# A helical minibinder on the surface of eIF3 subunit K

The surface covered by this binder is mostly helical, with leucine and aromatic side chains set among charged and polar ones. It belongs to eukaryotic translation initiation factor 3 subunit K from Digenea.

Target sequence: MICKIPKRNRPSVGGAFTGASLEVFHVMDRKTVIKSKLQGIESYNPEHITALEEHLSWQIINNDYDFEANLALLRLYQFYPERFNAECARLVLLKAIISMSHSDFTLCKYLIHLEHLSEEPLSQVVELGFLLETCRFSEFWTKIKENPKVFSAIPGFRESVCRFIVQIISQTYQRISKPLLMSFLDMSENDLKQFIKQFEWSEITDHHNQLILINNHEENIKSIQIRERVNFDSITSMSGAFRPSKSDFFIKTNIQS

Starting binder, 90 residues: MARAFKLFDKAIKDFLAFKKAMEDDSVSKKEKKKHLKIFLKRAKNILKQLEKILKSVDSEEDKKIVRFQKEQVENIMDLAEEIYEEAMSS

The two are predicted to dock like this:
């Protein structure tokens, strides 16, 4: 029997699998194998680094997120620093950013040595996460555009960030200037017009100022939150409360030694 | 060094279990406080064991790894308290 993938979802006749069924089967098989590498004494085996790096690539291609596996990879880099791969660390940090979990992103940063975090490309990703956590969205998009190689496309990246921004705007504003909203979402006027229709936001004019009236409808908010499942509240609520610094880290280490 | 890796791995797994409990709305505020106390107690014990390992290893490279792990456990304890305070204020 021949398993064919002529187009992404075209099924194969011959009593085999549809493209969708085959893809689901491979996902479950891969995760089972990866989980076995994370069990007991095997979790410190450096020979697993390559498999975990390949699994990271798979997560990006398939828009999937396996945080425990990614943490295991960062832990192995810690024990085997000669194996450290800045490209993979960059991707782990970017996946944590689009998960919209402040604690995921913070934990990943804790597991990476400061010498790597303070140098490109990781320093740029850390700054990107800081801009998002502090709701500096216009600066966030400027940073993205200035560094296209560092922020190479991850499937669903822009969509996830825009959904997060919409959540914040819905909780913060009743009215927002149209130019400001265009800047926050990095959209043209035409793209914005199409985009806000799904949230039932409307354009209004007040004293020659173009404004967007925010429809804070509970059903729209619940639907967005359910679809995201990215605990964006932890990112937003923690953005001003916790900022580890080099001096705090250094002082804490000296006191305890 | 296998011991240090296992201790650190346990600290990470304990933190992830704690984080999951804080995100679970069905867990009462009283139970969430219990989860924090248990996590912090386990993390402090892990720090004590990592300190013992730090004193026993000879290699400066191994010492750097264990020092880094101790610092990460301390940072994770601070993050856990932050997550707890946010969960209580909601």
């Amino acid at each position: 029997m021949i398993c064919k993938i002529p187009k992404r979802n075209r099924p194969s006749v011959g009593g085999a699998f549809t493209g969708a069924s085959l893809e689901v089967f491979h996902v479950m098989d891969r995760k089972t194998v990866i989980k076995s590498k994370l069990q007991g004494i095997e979790s410190y085996n450096p020979e697993h680094i390559t498999a975990l790096e390949e699994h990271l690539s798979w997560q990006i291609i398939n828009n999937d997120y396996d945080f425990e596996a990614n943490l295991a990879l960062l832990r192995l880099y810690q024990f085997y620093p000669e194996r450290f791969n800045a490209e993979c660390a960059r991707l782990v940090l970017l996946k944590a950013i689009i998960s919209m979990s402040h604690s995921d992103f913070t934990l990943c940063k804790y597991l990476i040595h400061l010498e790597h975090l303070s140098e490109e490309p990781l320093s740029q990703v850390v700054e990107l996460g800081f801009l998002l956590e502090t709701c500096r969205f216009s600066e966030f998009w400027t940073k993205i555009k200035e560094n296209p190689k560092v922020f190479s496309a991850i499937p669903g990246f822009r969509e996830s960030v825009c959904r997060f921004i919409v959540q914040i705007i819905s909780q913060t504003y009743q009215r927002i200037s149209k130019p400001l909203l265009m800047s926050f979402l990095d959209m043209s006027e035409n793209d914005l017009k199409q985009f806000i229709k799904q949230f039932e936001w409307s354009e209004i004019t007040d004293h020659h100022n173009q404004l967007i009236l925010i429809n804070n409808h509970e059903e729209n908010i619940k639907s967005i939150q359910i679809r995201e499942r990215v605990n964006f509240d932890s990112i937003t609520s923690m953005s001003g409360a916790f900022r580890p610094s080099k001096s705090d880290f250094f002082i804490k280490t000296n006191i305890q030694s | 060094m296998a011991r240090a890796f296992k201790l650190f791995d346990k600290a990470i797994k304990d933190f992830l279990a704690f984080k999951k409990a804080m995100e679970d709305d069905s867990v009462s505020k009283k139970e969430k406080k219990k989860h924090l106390k248990i996590f912090l107690k386990r993390a402090k014990n892990i720090l004590k064991q990592l300190e013992k390992i730090l004193k026993s290893v000879d290699s400066e490279e191994d010492k750097k790894i264990v020092r880094f792990q101790k610092e990460q456990v301390e940072n994770i304890m601070d993050l856990a308290e932050e997550i707890y305070e946010e969960a209580m204020s909601s």

Every structure and every change in binding described here is computed, and none has been checked by experiment. Each mutant is made from the running best and compared with it. At first that is the starting design, which has no reliably modelled position on the target.

## 1. Mutant E82D

Predicted binding holds with E82D. The substitution shortens an acidic side chain in the binder's helix 3 and keeps its charge. Neither design is placed securely enough to assign contacts, and Glu82 stays.

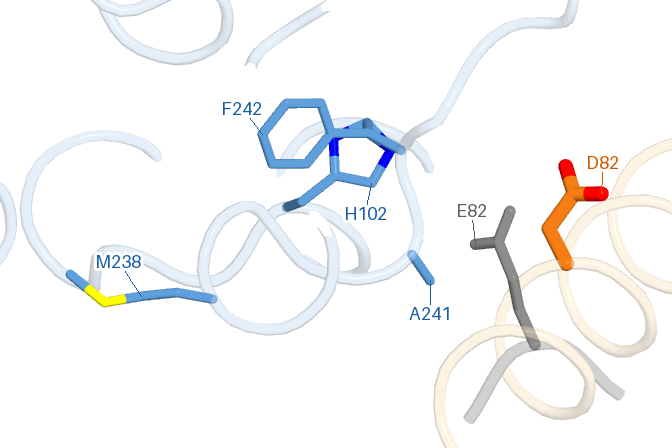
E82D, with the old side chain in gray, the new one in orange, and target residues His102, Met238, Ala241 and Phe242 in blue. Dashes in these pictures mark polar contacts in a single prediction; the description keeps to bonds found in a majority of the models.

## 2. Mutant E82Y

Versus the running best, the E82Y mutant is predicted to be the weaker binder. Since aspartate is tolerated here, the cost may lie in the lost charge or the bulky ring, although there is no dependable pose to decide between them. The starting design remains the running best.

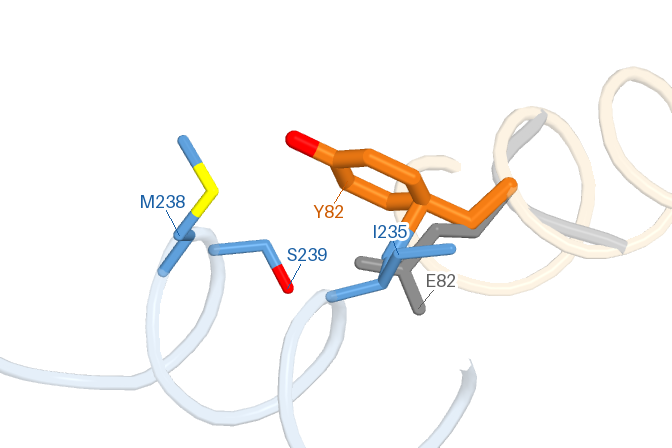
E82Y, with the old binder superposed on the new pose, beside target residues Ile235, Met238 and Ser239.

## 3. Mutant K19M

K19M against the running best: the predicted advantage goes to the running best. Methionine keeps a long, flexible side chain in the binder's helix 1 but lacks lysine's charged amine. A polar interaction may be lost, though both poses are too uncertain to show one. Lys19 is retained.

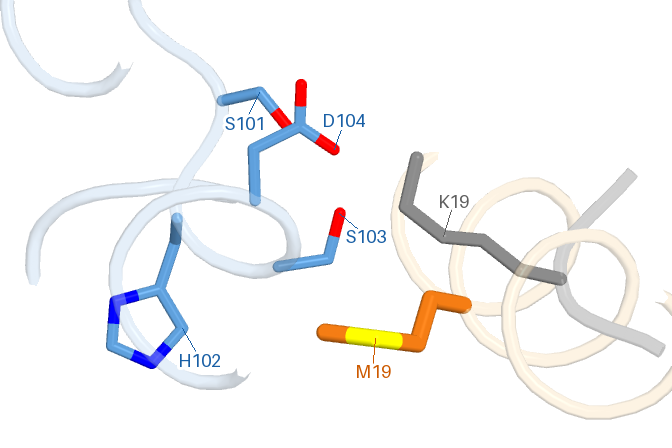
K19M with target residues Ser101, His102, Ser103 and Asp104.

## 4. Mutant A2L

Modelled binding improves with A2L. The complex now takes on a well-defined arrangement, in which Leu2, at the beginning of the binder's helix 1, rests against target Phe79. Leucine reaches farther than alanine's methyl group, and its nonpolar contact with the ring plausibly anchors this end of the helix. This mutant becomes the running best.

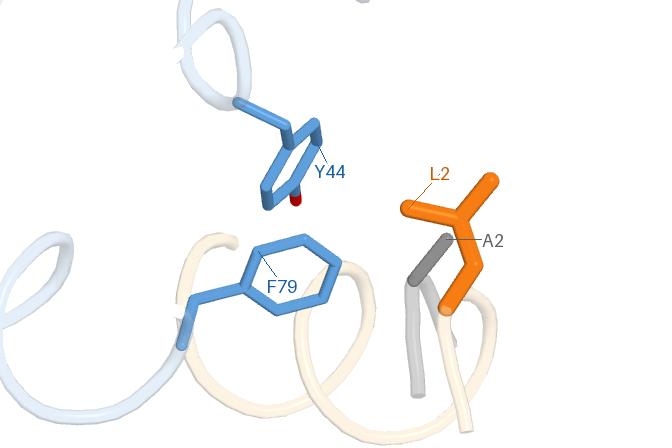
A2L with target residues Tyr44 and Phe79.

## 5. Mutant N75F

Compared with the running best, N75F is expected to be a far weaker binder. The binder's Asn75, in helix 3, lies against target Tyr110. Phenylalanine might seem a natural partner for that ring, yet the mutant can no longer be placed reliably. The larger side chain may not fit the available space, and the binder keeps Asn75.

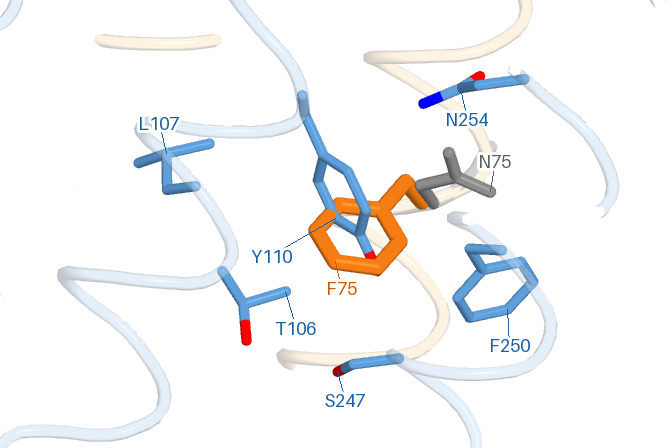
N75F, superposed on the earlier design's pose, with target residues including Thr106, Leu107 and Tyr110.

## 6. Mutant F15I

F15I against the running best: the computed advantage goes to the mutant. Both side chains at this helix 1 position meet target Leu107. With isoleucine the binder shifts, bringing its Leu79 onto the same leucine while its Phe5 leaves target Gln78. The smaller, branched side chain may let helices 1 and 3 close more snugly around target Leu107. F15I is carried forward with A2L.

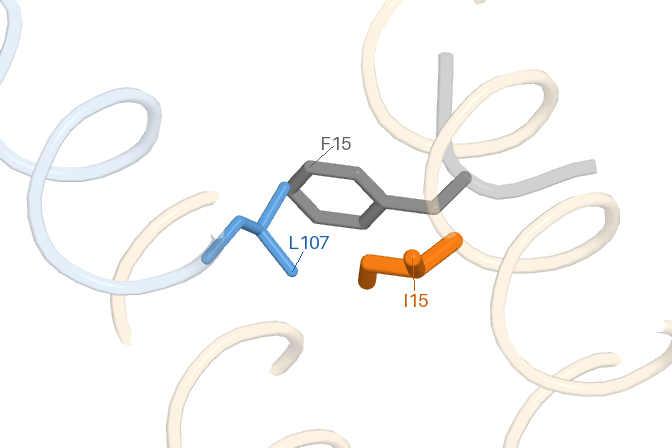
F15I with target residue Leu107.

## 7. Mutant K6Q

Binding with K6Q is predicted to hold. Lys6, in the binder's helix 1, only grazes target Tyr44 and Phe79, whereas glutamine settles against Tyr44 in a shifted pose. The closer contact brings no evident benefit, and the positive charge appears dispensable. The running best is unchanged.

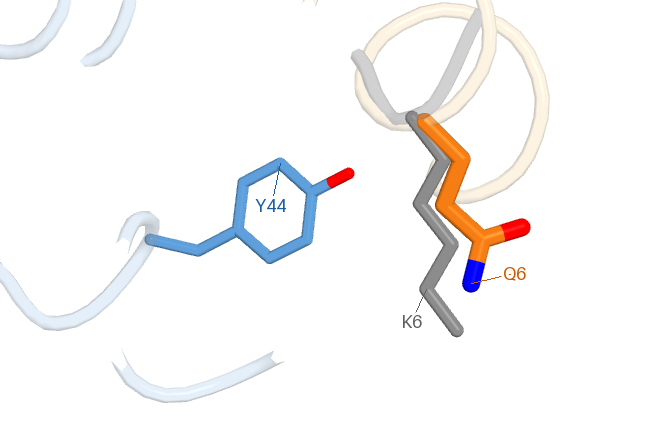
K6Q, with the old binder superposed on the new pose, beside target residue Tyr44.

## 8. Mutant I15E

Versus the running best, I15E is modelled as by far the weaker binder. The binder's Ile15 makes a nonpolar contact with target Leu107, and with glutamate no reliable pose remains. A likely reason is that a carboxylate pressed against leucine gives up water without gaining a polar partner. Ile15 stays.

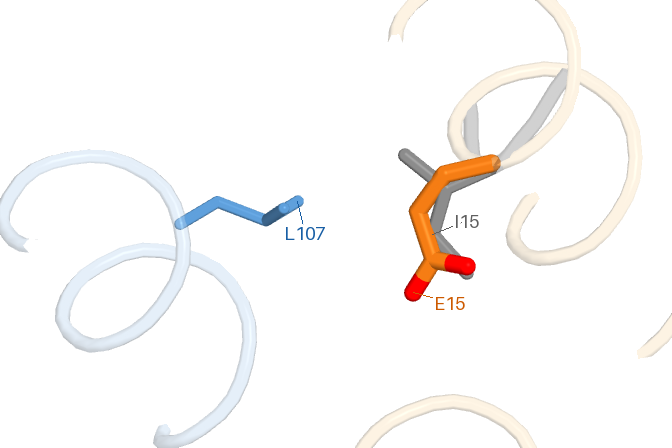
I15E, superposed on the earlier design's pose, with target residue Leu107.

## 9. Mutant F8G

F8G against the running best: a large predicted advantage to the mutant. Phe8, in the binder's helix 1, contacts target Leu111, while glycine merely brushes target Arg75. The gains appear elsewhere as the binder repositions. Its Phe5 forms a backbone hydrogen bond with target Arg75 and returns to target Gln78, and its Lys19 hydrogen-bonds to target Ser101. Binder Gln72 meanwhile loses contact with target Tyr110.

Glycine usually destabilizes a helix, so the result suggests that the ring was obstructing a better overall fit. F8G joins A2L and F15I in the running best.

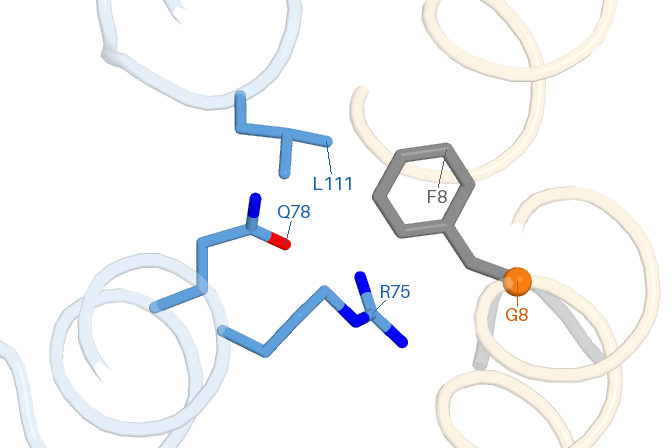
F8G with target residues Arg75, Gln78 and Leu111.

## 10. Mutant I12E

Predicted binding worsens sharply with I12E. Ile12, in the binder's helix 1, sits against target Arg75 and Leu111, and the mutant has no well-defined placement. Glutamate could in principle pair with the arginine, but this site seems to need a nonpolar partner for the leucine and the arginine's hydrocarbon stem. Ile12 is retained.

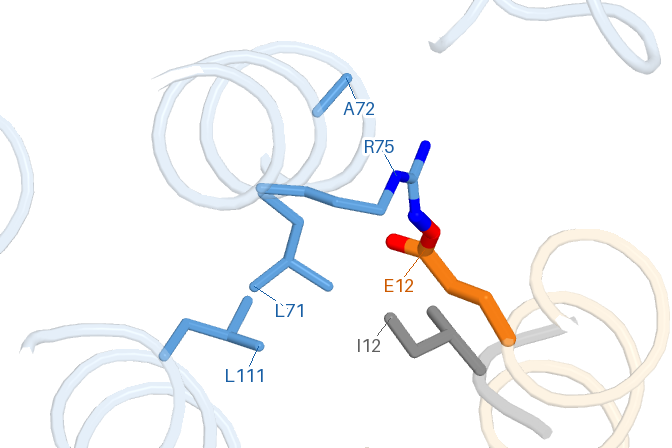
I12E with target residues Leu71, Ala72, Arg75 and Leu111.

## 11. Mutant K19M

Versus the present running best, K19M is predicted to be about as good a binder. The binder's Lys19 hydrogen-bonds to target Ser101 and Ser103, lies against Ser103 and forms a salt bridge with Asp104. Methionine keeps only the packing with Ser103. The polar bonds may do little more than repay the cost of shedding water. The same substitution was unfavorable in the starting design, so its effect appears to depend on the rest of the binder. Lys19 stays.

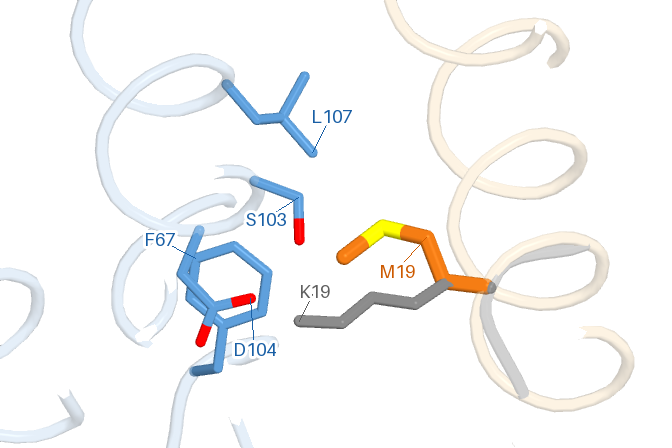
K19M, with the old binder superposed on the new pose, beside target residues Phe67, Ser103, Asp104 and Leu107.

## 12. Mutant Q72W

Q72W against the running best: a predicted tie. Gln72, in the binder's helix 3, hydrogen-bonds to target Gln78 and touches Leu111. Tryptophan preserves both interactions and also reaches target Arg75 and Tyr110.

Elsewhere, binder Met1 and Ala4 meet target Phe79, and binder Phe5 trades target Gln78 for Ser43. However, binder Asp9 loses its hydrogen bond to target Tyr44, and binder Ile15 parts from target Leu107. Gains and losses apparently cancel, and Gln72 is kept.

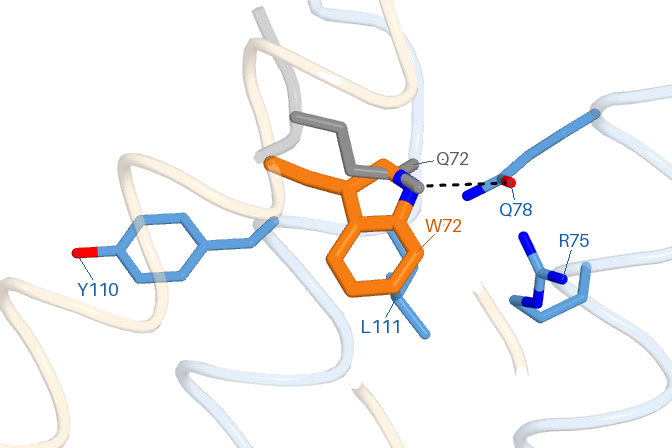
Q72W with target residues Arg75, Gln78, Tyr110 and Leu111.

## 13. Mutant I15T

Computed binding holds with I15T. Threonine only skims target Leu107, where isoleucine sits firmly, and in the shifted pose binder Lys19 loses its hydrogen bond to target Ser101. Taken with the phenylalanine and glutamate results, this suggests that a compact, uncharged side chain matters more at binder position 15 than tight contact. Ile15 remains.

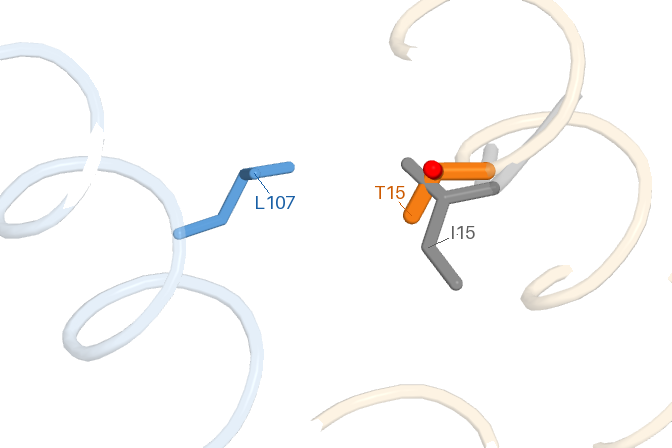
I15T with target residue Leu107.

## 14. Mutant Q72R

Compared with the running best, Q72R is expected to be a much weaker binder. Like glutamine, arginine hydrogen-bonds to target Gln78 and touches Leu111, so the local contacts do not explain the result.

The binder does move. Its Asp9, Ile12 and Leu79 gain packing with target Tyr44, Leu71 and Tyr110, respectively. Its Phe5 loses both the packing with target Tyr44 and the backbone hydrogen bond with target Arg75, and its Leu16 leaves target Glu68. Because bulky tryptophan is tolerated, positive charge near target Arg75 is a likelier cause than size. Gln72 stays.

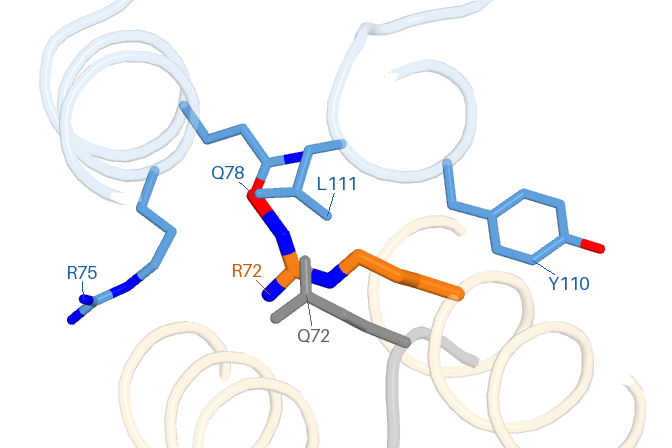
Q72R with target residues Arg75, Gln78, Tyr110 and Leu111.

## 15. Mutant S90N

S90N against the running best: a tie in modelled binding. The pose shifts, but neither serine nor asparagine at the binder's C-terminus makes a lasting contact with the target, which is consistent with a neutral result. The substitution is not carried forward.

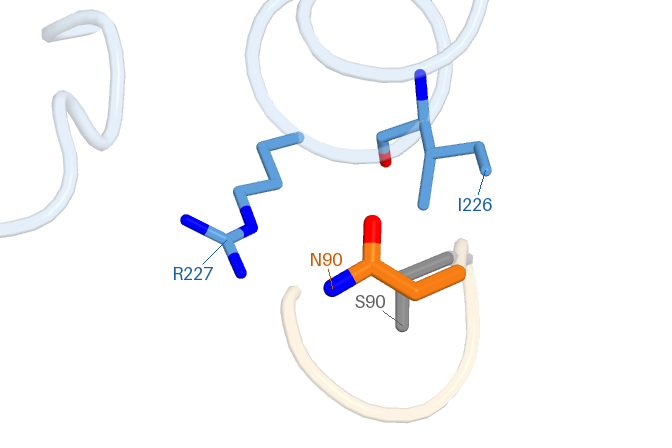
S90N, with the old binder superposed on the new pose, beside target residues Ile226 and Arg227.

## The best design and what the target favors

The best design of the series carries A2L, F8G and F15I. It has a confidently modelled interface and is predicted to bind far better than the starting design.

Final sequence: MLRAFKLGDKAIKDILAFKKAMEDDSVSKKEKKKHLKIFLKRAKNILKQLEKILKSVDSEEDKKIVRFQKEQVENIMDLAEEIYEEAMSS

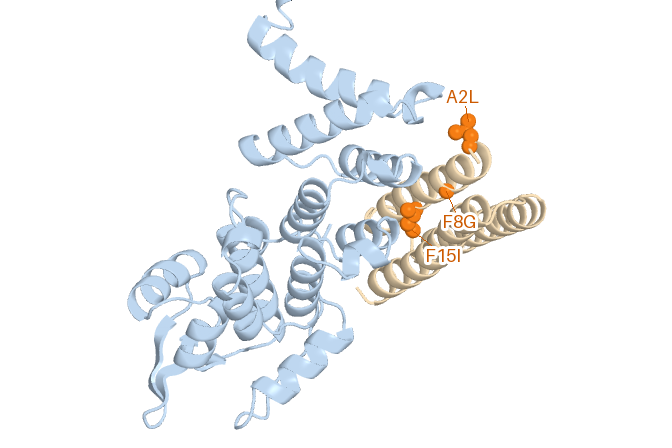
The final complex, with the target in pale blue, the binder in pale orange, and the A2L, F8G and F15I substitutions as orange spheres.

The predictions favor a binder that lays helices 1 and 3 across the target's nonpolar side chains. In helix 1, Leu2 and Phe5 cover target Tyr44 and Phe79, Ile12 meets target Arg75 and Leu111, Ile15 meets target Leu107, and Leu16 lies over target Phe67, Glu68 and Leu71. From helix 3, Phe68 contacts target Leu111, Ile76 and Leu79 contact target Leu107, and the modestly sized Asn75 fits against target Tyr110.

Polar groups complete the modelled interface. Binder Asp9 pairs with target Arg75, binder Gln69 and Gln72 hydrogen-bond to target Gln78, and binder Glu82 bonds to target His102. Binder Lys19 pairs with target Asp104, although methionine serves about as well in the final background. Many of these binder positions are never varied, so their roles rest on the modelled contacts alone.

Among the binder positions tested, the predictions favor leucine over alanine at 2, glycine over phenylalanine at 8, a nonpolar side chain at 12, a compact uncharged one at 15, a neutral hydrogen-bonding one at 72 and, tentatively, an acid at 82. They disfavor glutamate at 12 or 15, arginine at 72, and phenylalanine at 8, 15 or 75, where extra bulk appears to cost more in overall fit than it gains in contact.